Designing a minibinder against a DinB family protein

How can a small helical protein cover a surface that mixes charged, polar and aromatic groups? The site on this DinB family protein from Alicyclobacillus includes a helix bearing small residues and histidines, with an arginine near one end and an aspartate near the other. Beside it lies an N-terminal loop containing lysine and phenylalanines.

Target sequence: MASKFFNDDEYERLPQQLADAVQGLSRQQLQRRPAPGKWSILEIVSHIEDHVIAQAFRIRKMVSEEAAQLPSVDQDAWVTHLNANERDPEEMLQTIRAVNRSNATLLSRLGPDDWETTALNPKGETVRLTSVVQGFVAHILHHVDQIQQLAKSSEVR

Starting minibinder, 69 residues: MAGLEFKSDEDYLEYLRDDAQRFIRSVRESLERGDSREEIEAKLERFLDALEYFYQQYKSSPGGRARFQ

Structure prediction before any mutation:
């Protein structure tokens, strides 16, 4: 079911699109950093896991609290300090599926008034729930595309 | 999601291009299927909400902050 606020089918399919993008890749393909300062596919998957978890916290605060204040997240620090390249991709995908499903179920139950809710970002600026949710979808799909490009570049030799 | 940071102008532009291309493709598919006006307008509204979020995060990012503040 889709509305101007939320497309639940699109949101629920995000983990499978990610899983499909990494399917069949060797450990070496998953761990290879394509250049200095660029993430490997495993690091991108870890980054997606981080954002799915952060999304869970943020959307719950926004729908439950008046004038919620959202915390900052240092995405590079999380990837670096959590040793993403040493992790099991299947473990990360299982977490992504479970938490994304919980988030999608919550968002699917929201009424029109809930979608008008706002919060304050760390700089004190107003952000709308619709923007937080649609920005998340676009962000994840950008990374799925990124993974697909990295996988293509490593197929030959 | 409030943590998305763009490392450079080029990073932000890549997200915009990628999202716009995906949006255009989705609308073309909807037109080919004969989807209703309401369905297509809903896609537009969701696309605009994602653009707003990227812009807000870009303004808040170190590179974008220096450019717009």
């Amino acid at each position: 079911m889709a509305s101007k606020f939320f497309n639940d089918d699109e949101y629920e399919r995000l983990p499978q699109q990610l899983a499909d993008a990494v399917q069949g890749l060797s450990r070496q393909q998953l761990q290879r950093r394509p250049a200095p300062g660029k993430w490997s596919i495993l690091e991108i998957v870890s980054h997606i896991e981080d954002h799915v978890i952060a999304q869970a916290f943020r959307i719950r605060k926004m729908v439950s609290e008046e004038a919620a204040q959202l915390p900052s997240v240092d995405q590079d620090a999380w990837v670096t300090h959590l040793n993403a390249n040493e992790r099991d991709p299947e473990e990360m995908l299982q977490t992504i599926r479970a938490v994304n499903r919980s988030n999608a179920t919550l968002l699917s139950r929201l009424g029109p008034d809930d979608w008008e809710t706002t919060a304050l970002n760390p700089k004190g600026e107003t952000v709308r729930l619709t923007s937080v949710v649609q920005g998340f979808v676009a962000h994840i799909l950008h990374h799925v595309d990124q993974i697909q490009q990295l996988a293509k570049s490593s197929e030959v030799r | 999601m409030a943590g998305l940071e763009f490392k450079s102008d080029e990073d932000y532009l890549e997200y915009l291009r990628d999202d716009a291309q995906r949006f255009i493709r989705s609308v073309r598919e909807s037109l080919e299927r004969g989807d209703s006006r309401e369905e297509i307008e809903a896609k537009l509204e969701r696309f605009l909400d994602a653009l707003e979020y990227f812009y807000q995060q870009y303004k808040s990012s170190p590179g974008g902050r220096a450019r717009f503040q």

All structures and outcomes here come from computation, and no affinity has been measured. Each mutant is made from and compared with the reference, meaning the best design so far, initially the starting sequence. Substitutions are always in the binder, and target residues are identified as such.

What happens with M1T and G3N in the binder's opening loop, plus R22Y in helix 1? The mutant is predicted to destabilize the complex greatly. In the reference, M1 and G3 only graze the target, while R22 lies against target L141 and forms a salt bridge with target D145. Tyrosine may fit that spot poorly, but the mutant has no reliable pose in which to check.

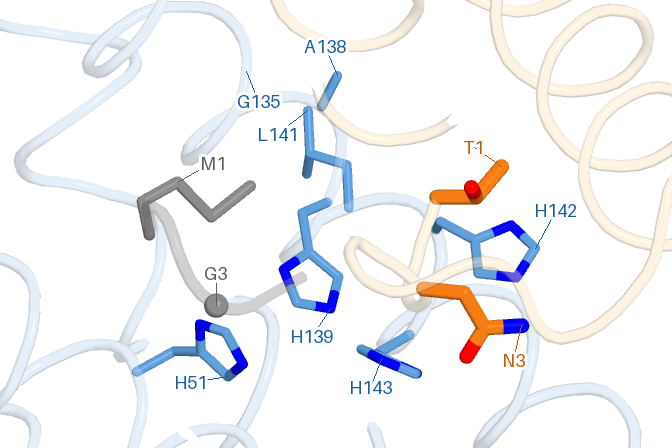
M1T and G3N overlaid on the reference pose near target H51 and H139, with old side chains gray, new ones orange and target residues blue. Throughout, dashed lines are the polar contacts of just the one model drawn; only those that persist from model to model count as bonds in the text.

How does E5A in the loop fare alongside D49R and E52N in helix 2? The combination is computed to be highly unfavorable, and its placement is uncertain. D49 and E52 both pair with target R128 in the reference. Removing both acids while adding a positive charge plausibly turns attraction into repulsion.

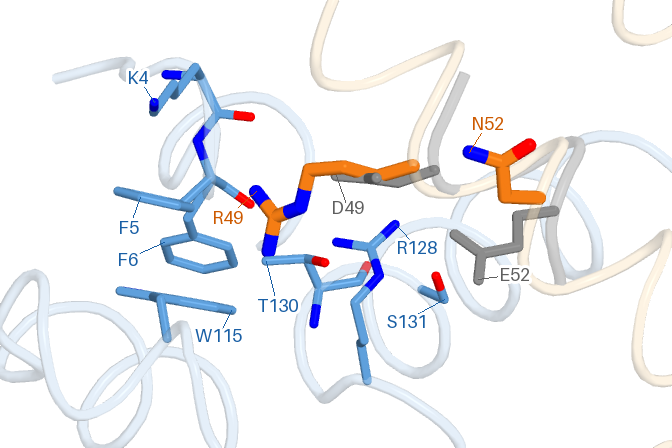
D49R and E52N overlaid on the reference pose near target R128, T130 and S131.

What follows from Y15N in helix 1 with R46Q and Q56Y in helix 2? The modelled interface deteriorates sharply, leaving no dependable arrangement. Y15 normally rests on target H139 and H142 and hydrogen bonds to target H143. R46 hydrogen bonds to the backbone of target S3 and lies along target K4 through N7 and Q134. The shorter amides probably cannot span these surfaces.

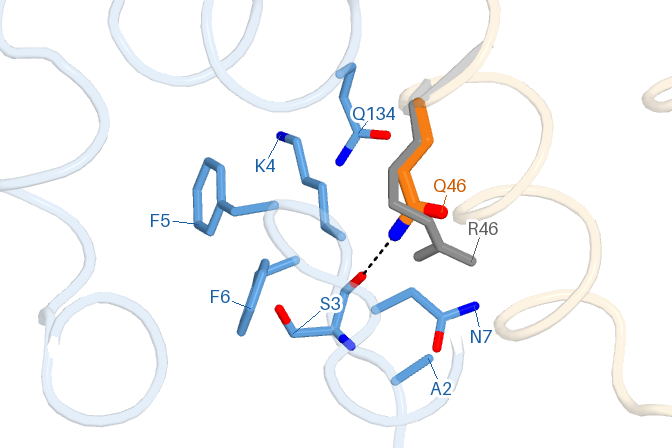
R46Q beside target S3 through N7 and Q134.

What about E5Y together with A42L and S60T in helix 2? A large destabilization is predicted. In the reference, A42 touches target K4, while E5 and S60 make backbone hydrogen bonds to target Q75 and K123, respectively. Every replacement adds bulk, but without a trustworthy pose, crowding is only a guess.

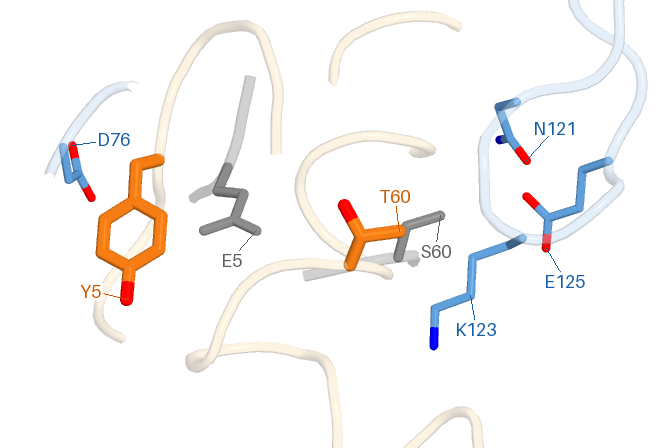
S60T and E5Y with target D76, K123 and E125.

Where do E5R, A42Y and the C-terminal substitution Q69F lead? They are computed to be strongly unfavorable, and the binder cannot be placed with confidence. Q69 has only a glancing contact with target K123 to lose. Tyrosine may be too large for the place A42 occupies against target K4, though the charge reversal at position 5 could also matter.

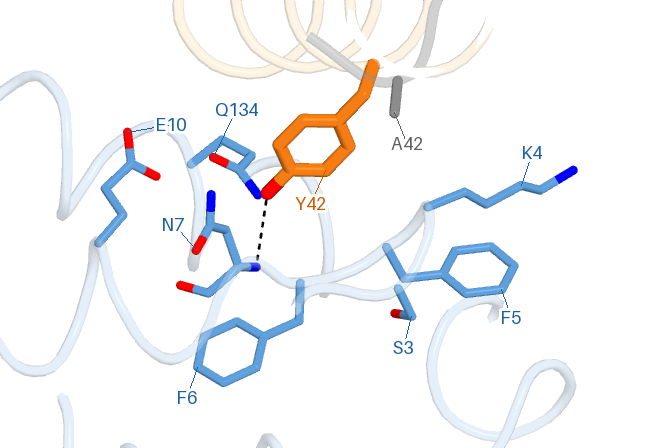
A42Y near target S3, K4 and F5.

How does the complex respond to E5P, A42R and, in helix 1, D18F? Its modelled interface deteriorates severely, with no clear pose. Phenylalanine cannot keep the hydrogen bond from D18 to target H142, proline restricts the loop backbone, and arginine would bring a positive charge next to target K4. These possible effects cannot be separated.

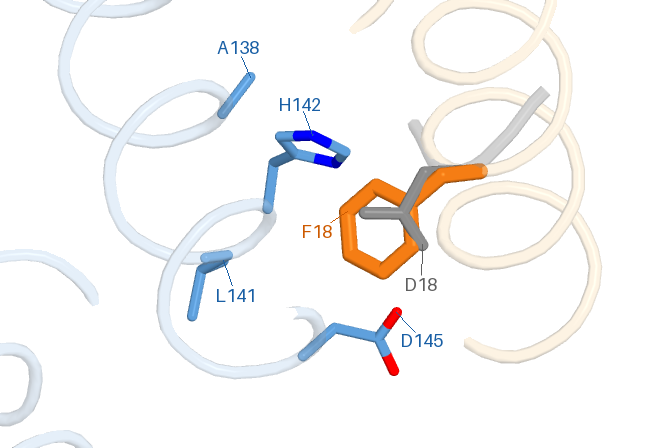
D18F among target A138, L141, H142 and D145.

What is the effect of G3A, Y15F and R46E? This set is predicted to destabilize the complex heavily. Phenylalanine lacks the hydroxyl with which Y15 can bond to target H143, and glutamate puts a shorter, oppositely charged side chain where R46 meets the target's N-terminal loop. Either might explain why no convincing pose emerges.

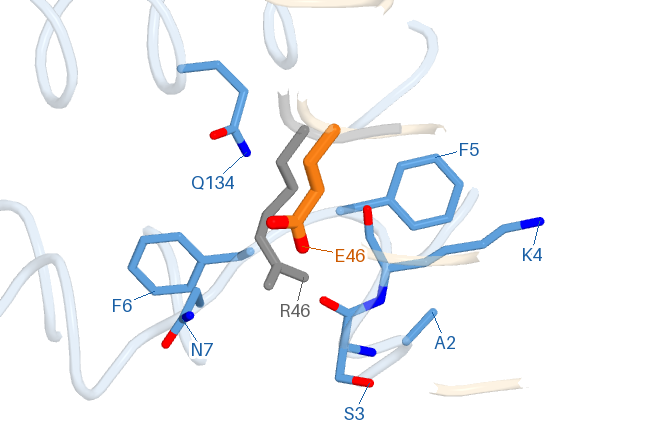
R46E beside target S3 through N7 and Q134.

And if Y15F comes with R22M and, in helix 2, F54Y? The computed result is very unfavorable, with the binder's position unresolved. Methionine removes the charge that R22 presents to target D145. F54 sits against target A138 and H139, where an added hydroxyl might lack room or a partner. Y15F again has company, so its own cost is unknown.

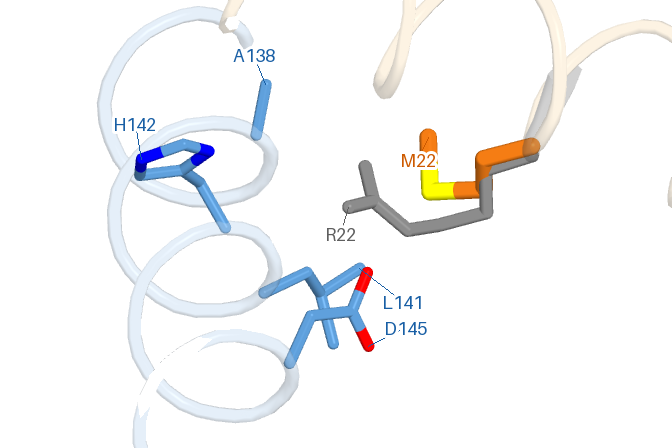
R22M overlaid on the reference pose near target L141 and D145.

What comes of A2G in the loop with D49A and Y53F in helix 2? The modelled interface improves, and this mutant becomes the reference. A49 gives up the salt bridge to target R128 but still touches target T130 and Q134 and keeps its backbone hydrogen bond to target S131. F53 covers target S131, V132 and G135 as tyrosine did, and adds a backbone hydrogen bond to that serine. G2 only brushes target R58, and S60 loses its bond to target K123. Less polar side chains of suitable shape may be easier to bury against this part of the target helix, although no single substitution can take the credit.

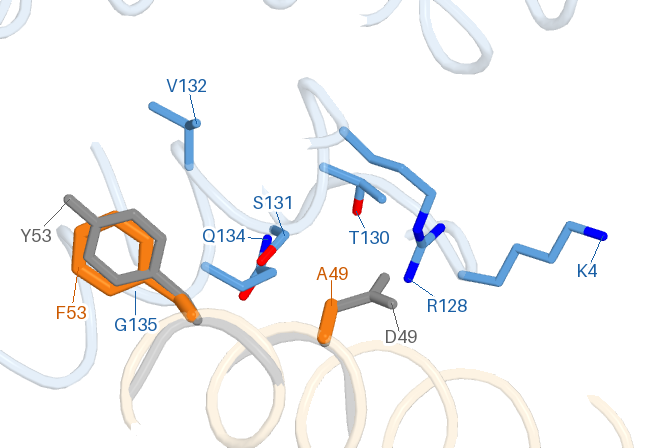
D49A and Y53F with target R128, T130, S131, V132 and G135.

With those substitutions carried forward, what do E45K, A50V and F53V do in helix 2? They are predicted to destabilize the complex greatly, and no reliable pose remains. E45 lies against target K4, so lysine would bring like charges together. Valine might also crowd target Q134 at position 50 while covering too little of the target helix at position 53.

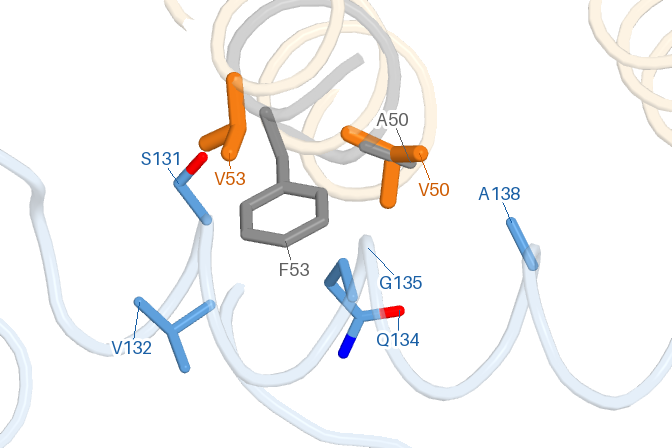
F53V and A50V overlaid on the reference pose near target S131, Q134 and G135.

How do Y15W, R46M and the helix 3 substitution G63P compare with the reference? The modelled interface deteriorates substantially. W15 touches and hydrogen bonds to target H142 but loses target H139 and H143. M46 retains target F5, F6, N7 and Q134 while losing target S3 and K4. P63, like the glycine, makes no lasting contact. Elsewhere, the losses include the salt bridge from E52 to target R128, and a new hydrogen bond from S60 to target E125 apparently cannot compensate.

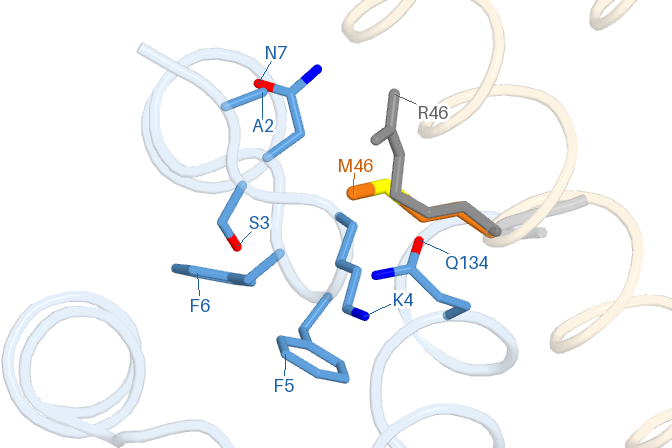
R46M beside target S3 through N7 and Q134.

What results from Y15D, A42S and S60V? The mutant is computed to be highly unfavorable and has no credible placement. Aspartate cannot reproduce the broad ring contact of Y15 with the target histidines, which is one likely cost. The changes beside target K4 and K123 may contribute too.

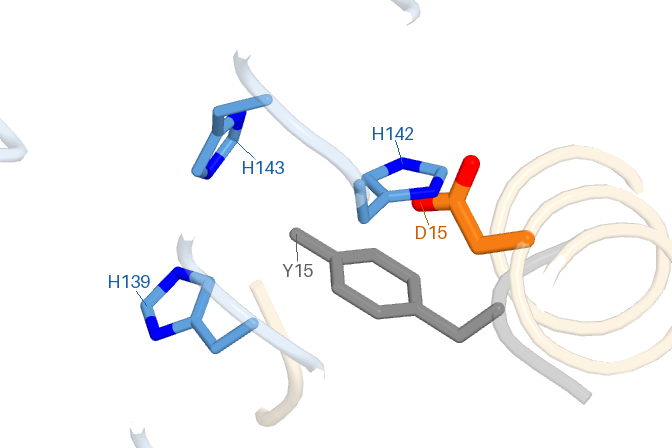
Y15D overlaid on the reference pose near target H139, H142 and H143.

What if leucine is introduced through Y15L, R22L and R46L? A large destabilization is predicted. L15 still meets target H142, L22 meets target L141, and L46 meets much of the target's N-terminal loop. Gone are the hydrogen bonds to target H143 and the backbones of target A138 and S3, along with the salt bridge to target D145. Nonpolar contact alone seems insufficient across this group of positions.

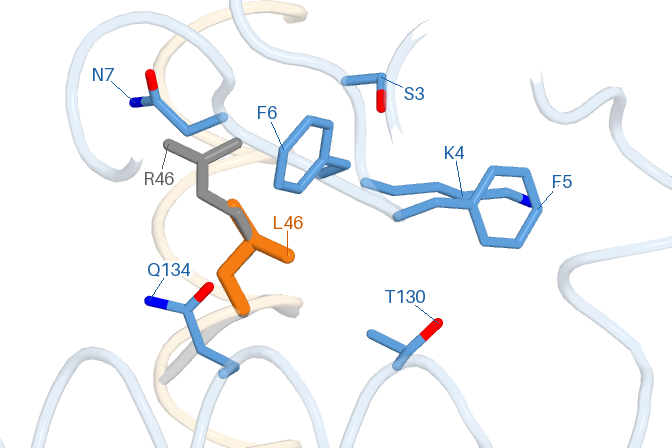
R46L with target K4, F5, F6 and Q134.

How does a mutant with G3A and the helix 1 substitutions D19Y and R22N fare? Its modelled interface deteriorates sharply. A3 and Y19 settle against target H51 and A138, respectively, but N22 has no persistent contact where arginine reached target A138, L141 and D145. Y15 also slips off target H139, and D18 loses its bond to target H142. The losses along helix 1 appear to outweigh the gains.

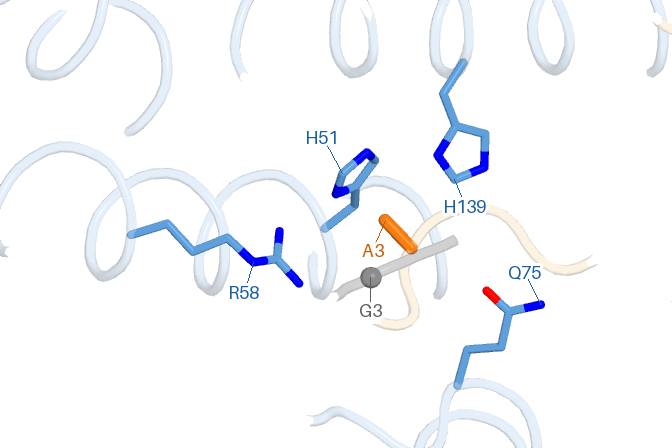
G3A near target H51, R58, Q75 and H139.

What happens when E5D accompanies F53I and F54L? The complex is predicted to be greatly destabilized, and the binder's placement becomes uncertain. In the reference, F53 covers target S131, V132 and G135, and F54 rests on target A138. Small residues such as glycine and alanine leave a shallow surface that flat rings may cover better than branched side chains do. The shorter acid at position 5 could also shift the loop near target Q75.

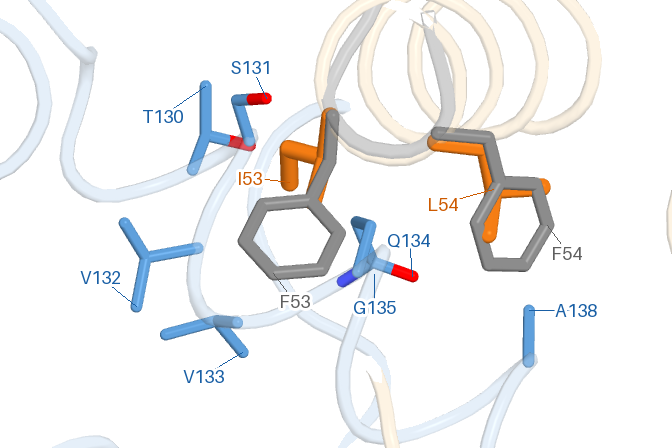
F53I and F54L overlaid on the reference pose near target S131, V132, G135 and A138.

What do D18E, E45M and, in helix 3, R65D produce? Together they are computed to be unfavorable. E18 keeps the hydrogen bond to target H142 and adds contact with it, yet remains an acid near target D145. M45 still touches target K4, and D65 has no regular contact where R65 sat near the like charge of target K123. These contacts do not readily explain the decline.

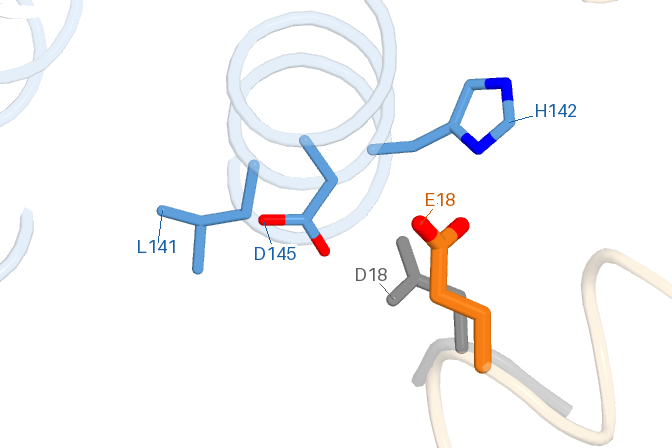
D18E beside target L141, H142 and D145.

Where do G3H, R46Y and F53Y leave the design? The modelled interface deteriorates severely, and no dependable pose is found. F53Y restores the starting residue, which fits against the target helix in that design, so the other substitutions are likelier causes of so large a loss. A rigid ring may be unable to follow R46 along the target's N-terminal loop, and histidine adds bulk where G3 skims target H51, R58, V73 and Q75.

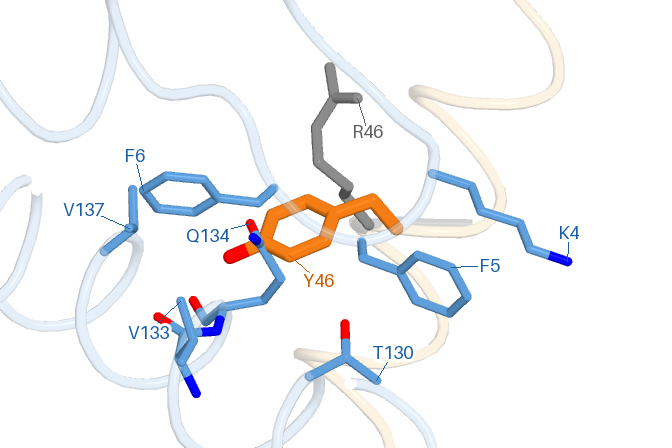
R46Y overlaid on the reference pose near target K4, F5, F6 and Q134.

How does E5D fare with D18L and D19L? This mutant is predicted to stabilize the complex and becomes the reference. L18 trades the hydrogen bond to target H142 for packing against target H142 and D145, and no longer holds a negative charge beside that aspartate. L19, like the acid it replaces, only grazes target A138. D5 loses the backbone hydrogen bond to target Q75 but also leaves the vicinity of target D74. Relief of repulsion between acids may explain the gain, which comes even though R22 loses its salt bridge to target D145. The share of each substitution is unknown.

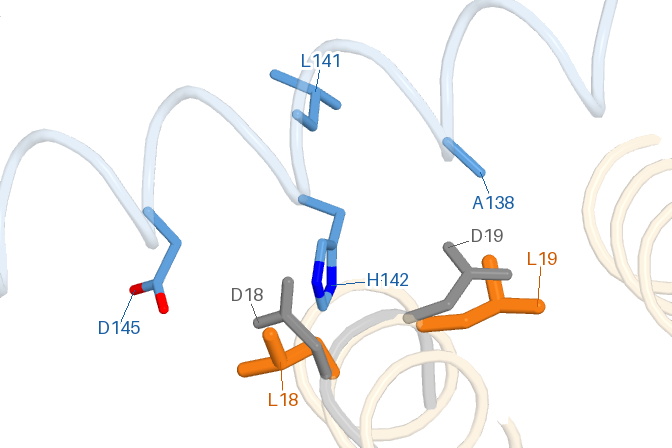
D18L and D19L with target A138, L141, H142 and D145.

On that background, what is the effect of K7R in the loop with R22Q and R46K? They are computed to be strongly unfavorable, with the pose left unresolved. In the reference, K7 pairs with target D76, while R22 and R46 hydrogen bond to the backbones of target A138 and S3, respectively. Positions 7 and 46 both stay positive, so the reach and hydrogen bonding of arginine at 22 or 46 may matter beyond charge alone.

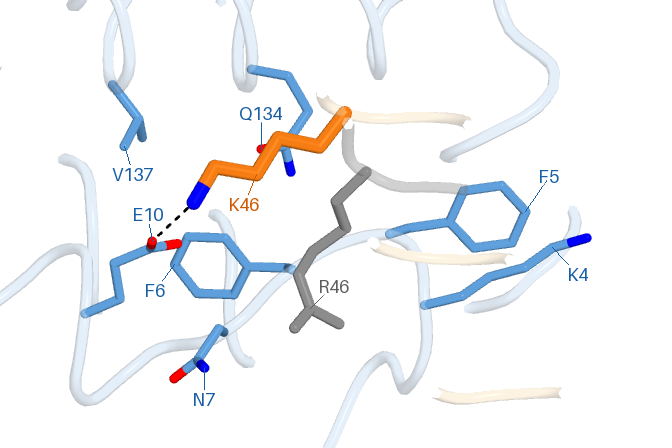
R46K near target K4 through N7 and Q134.

The best design overall carries A2G, E5D, D18L, D19L, D49A and Y53F. Its modelled interface improves on that of the starting design and is predicted with confidence.

Final minibinder: MGGLDFKSDEDYLEYLRLLAQRFIRSVRESLERGDSREEIEAKLERFLAALEFFYQQYKSSPGGRARFQ

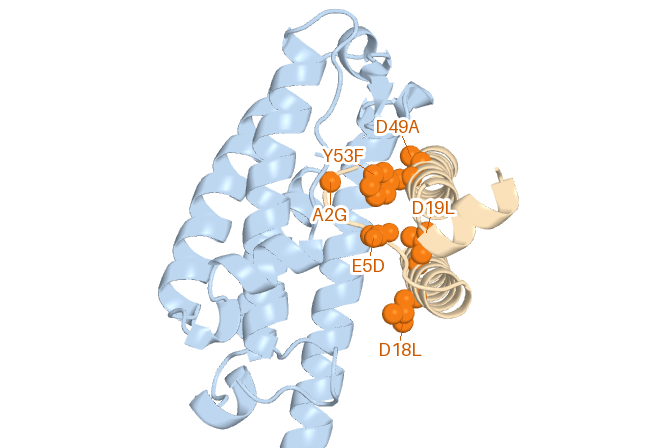
The whole final complex, with the target pale blue, the binder pale orange and the side chains that differ from the start shown as orange spheres.

What, then, does this target want from a binder? Because substitutions always come in groups, each preference is an inference. The predictions favor an interface carried by binder helices 1 and 2, with tyrosine at 15 against the target histidines, arginine at 22 reaching target A138 and L141, and arginine at 46 lying along the target's N-terminal loop. Every mutant that replaces one of these is computed to be much less favorable. They also favor phenylalanines at 53 and 54 over the small residues of the target helix, alanines at 42, 49 and 50, and leucine at 18, with E52 and K7 kept as partners for target R128 and D76.

The predictions argue against an acid beside target D145, added positive charge facing target K4 or R128, extra bulk at 42 or 50, and branched side chains in place of the rings at 53 and 54. They do not require every salt bridge to survive: both favorable mutants give one up while making the contact surface less polar and keeping its aromatic residues and both key arginines.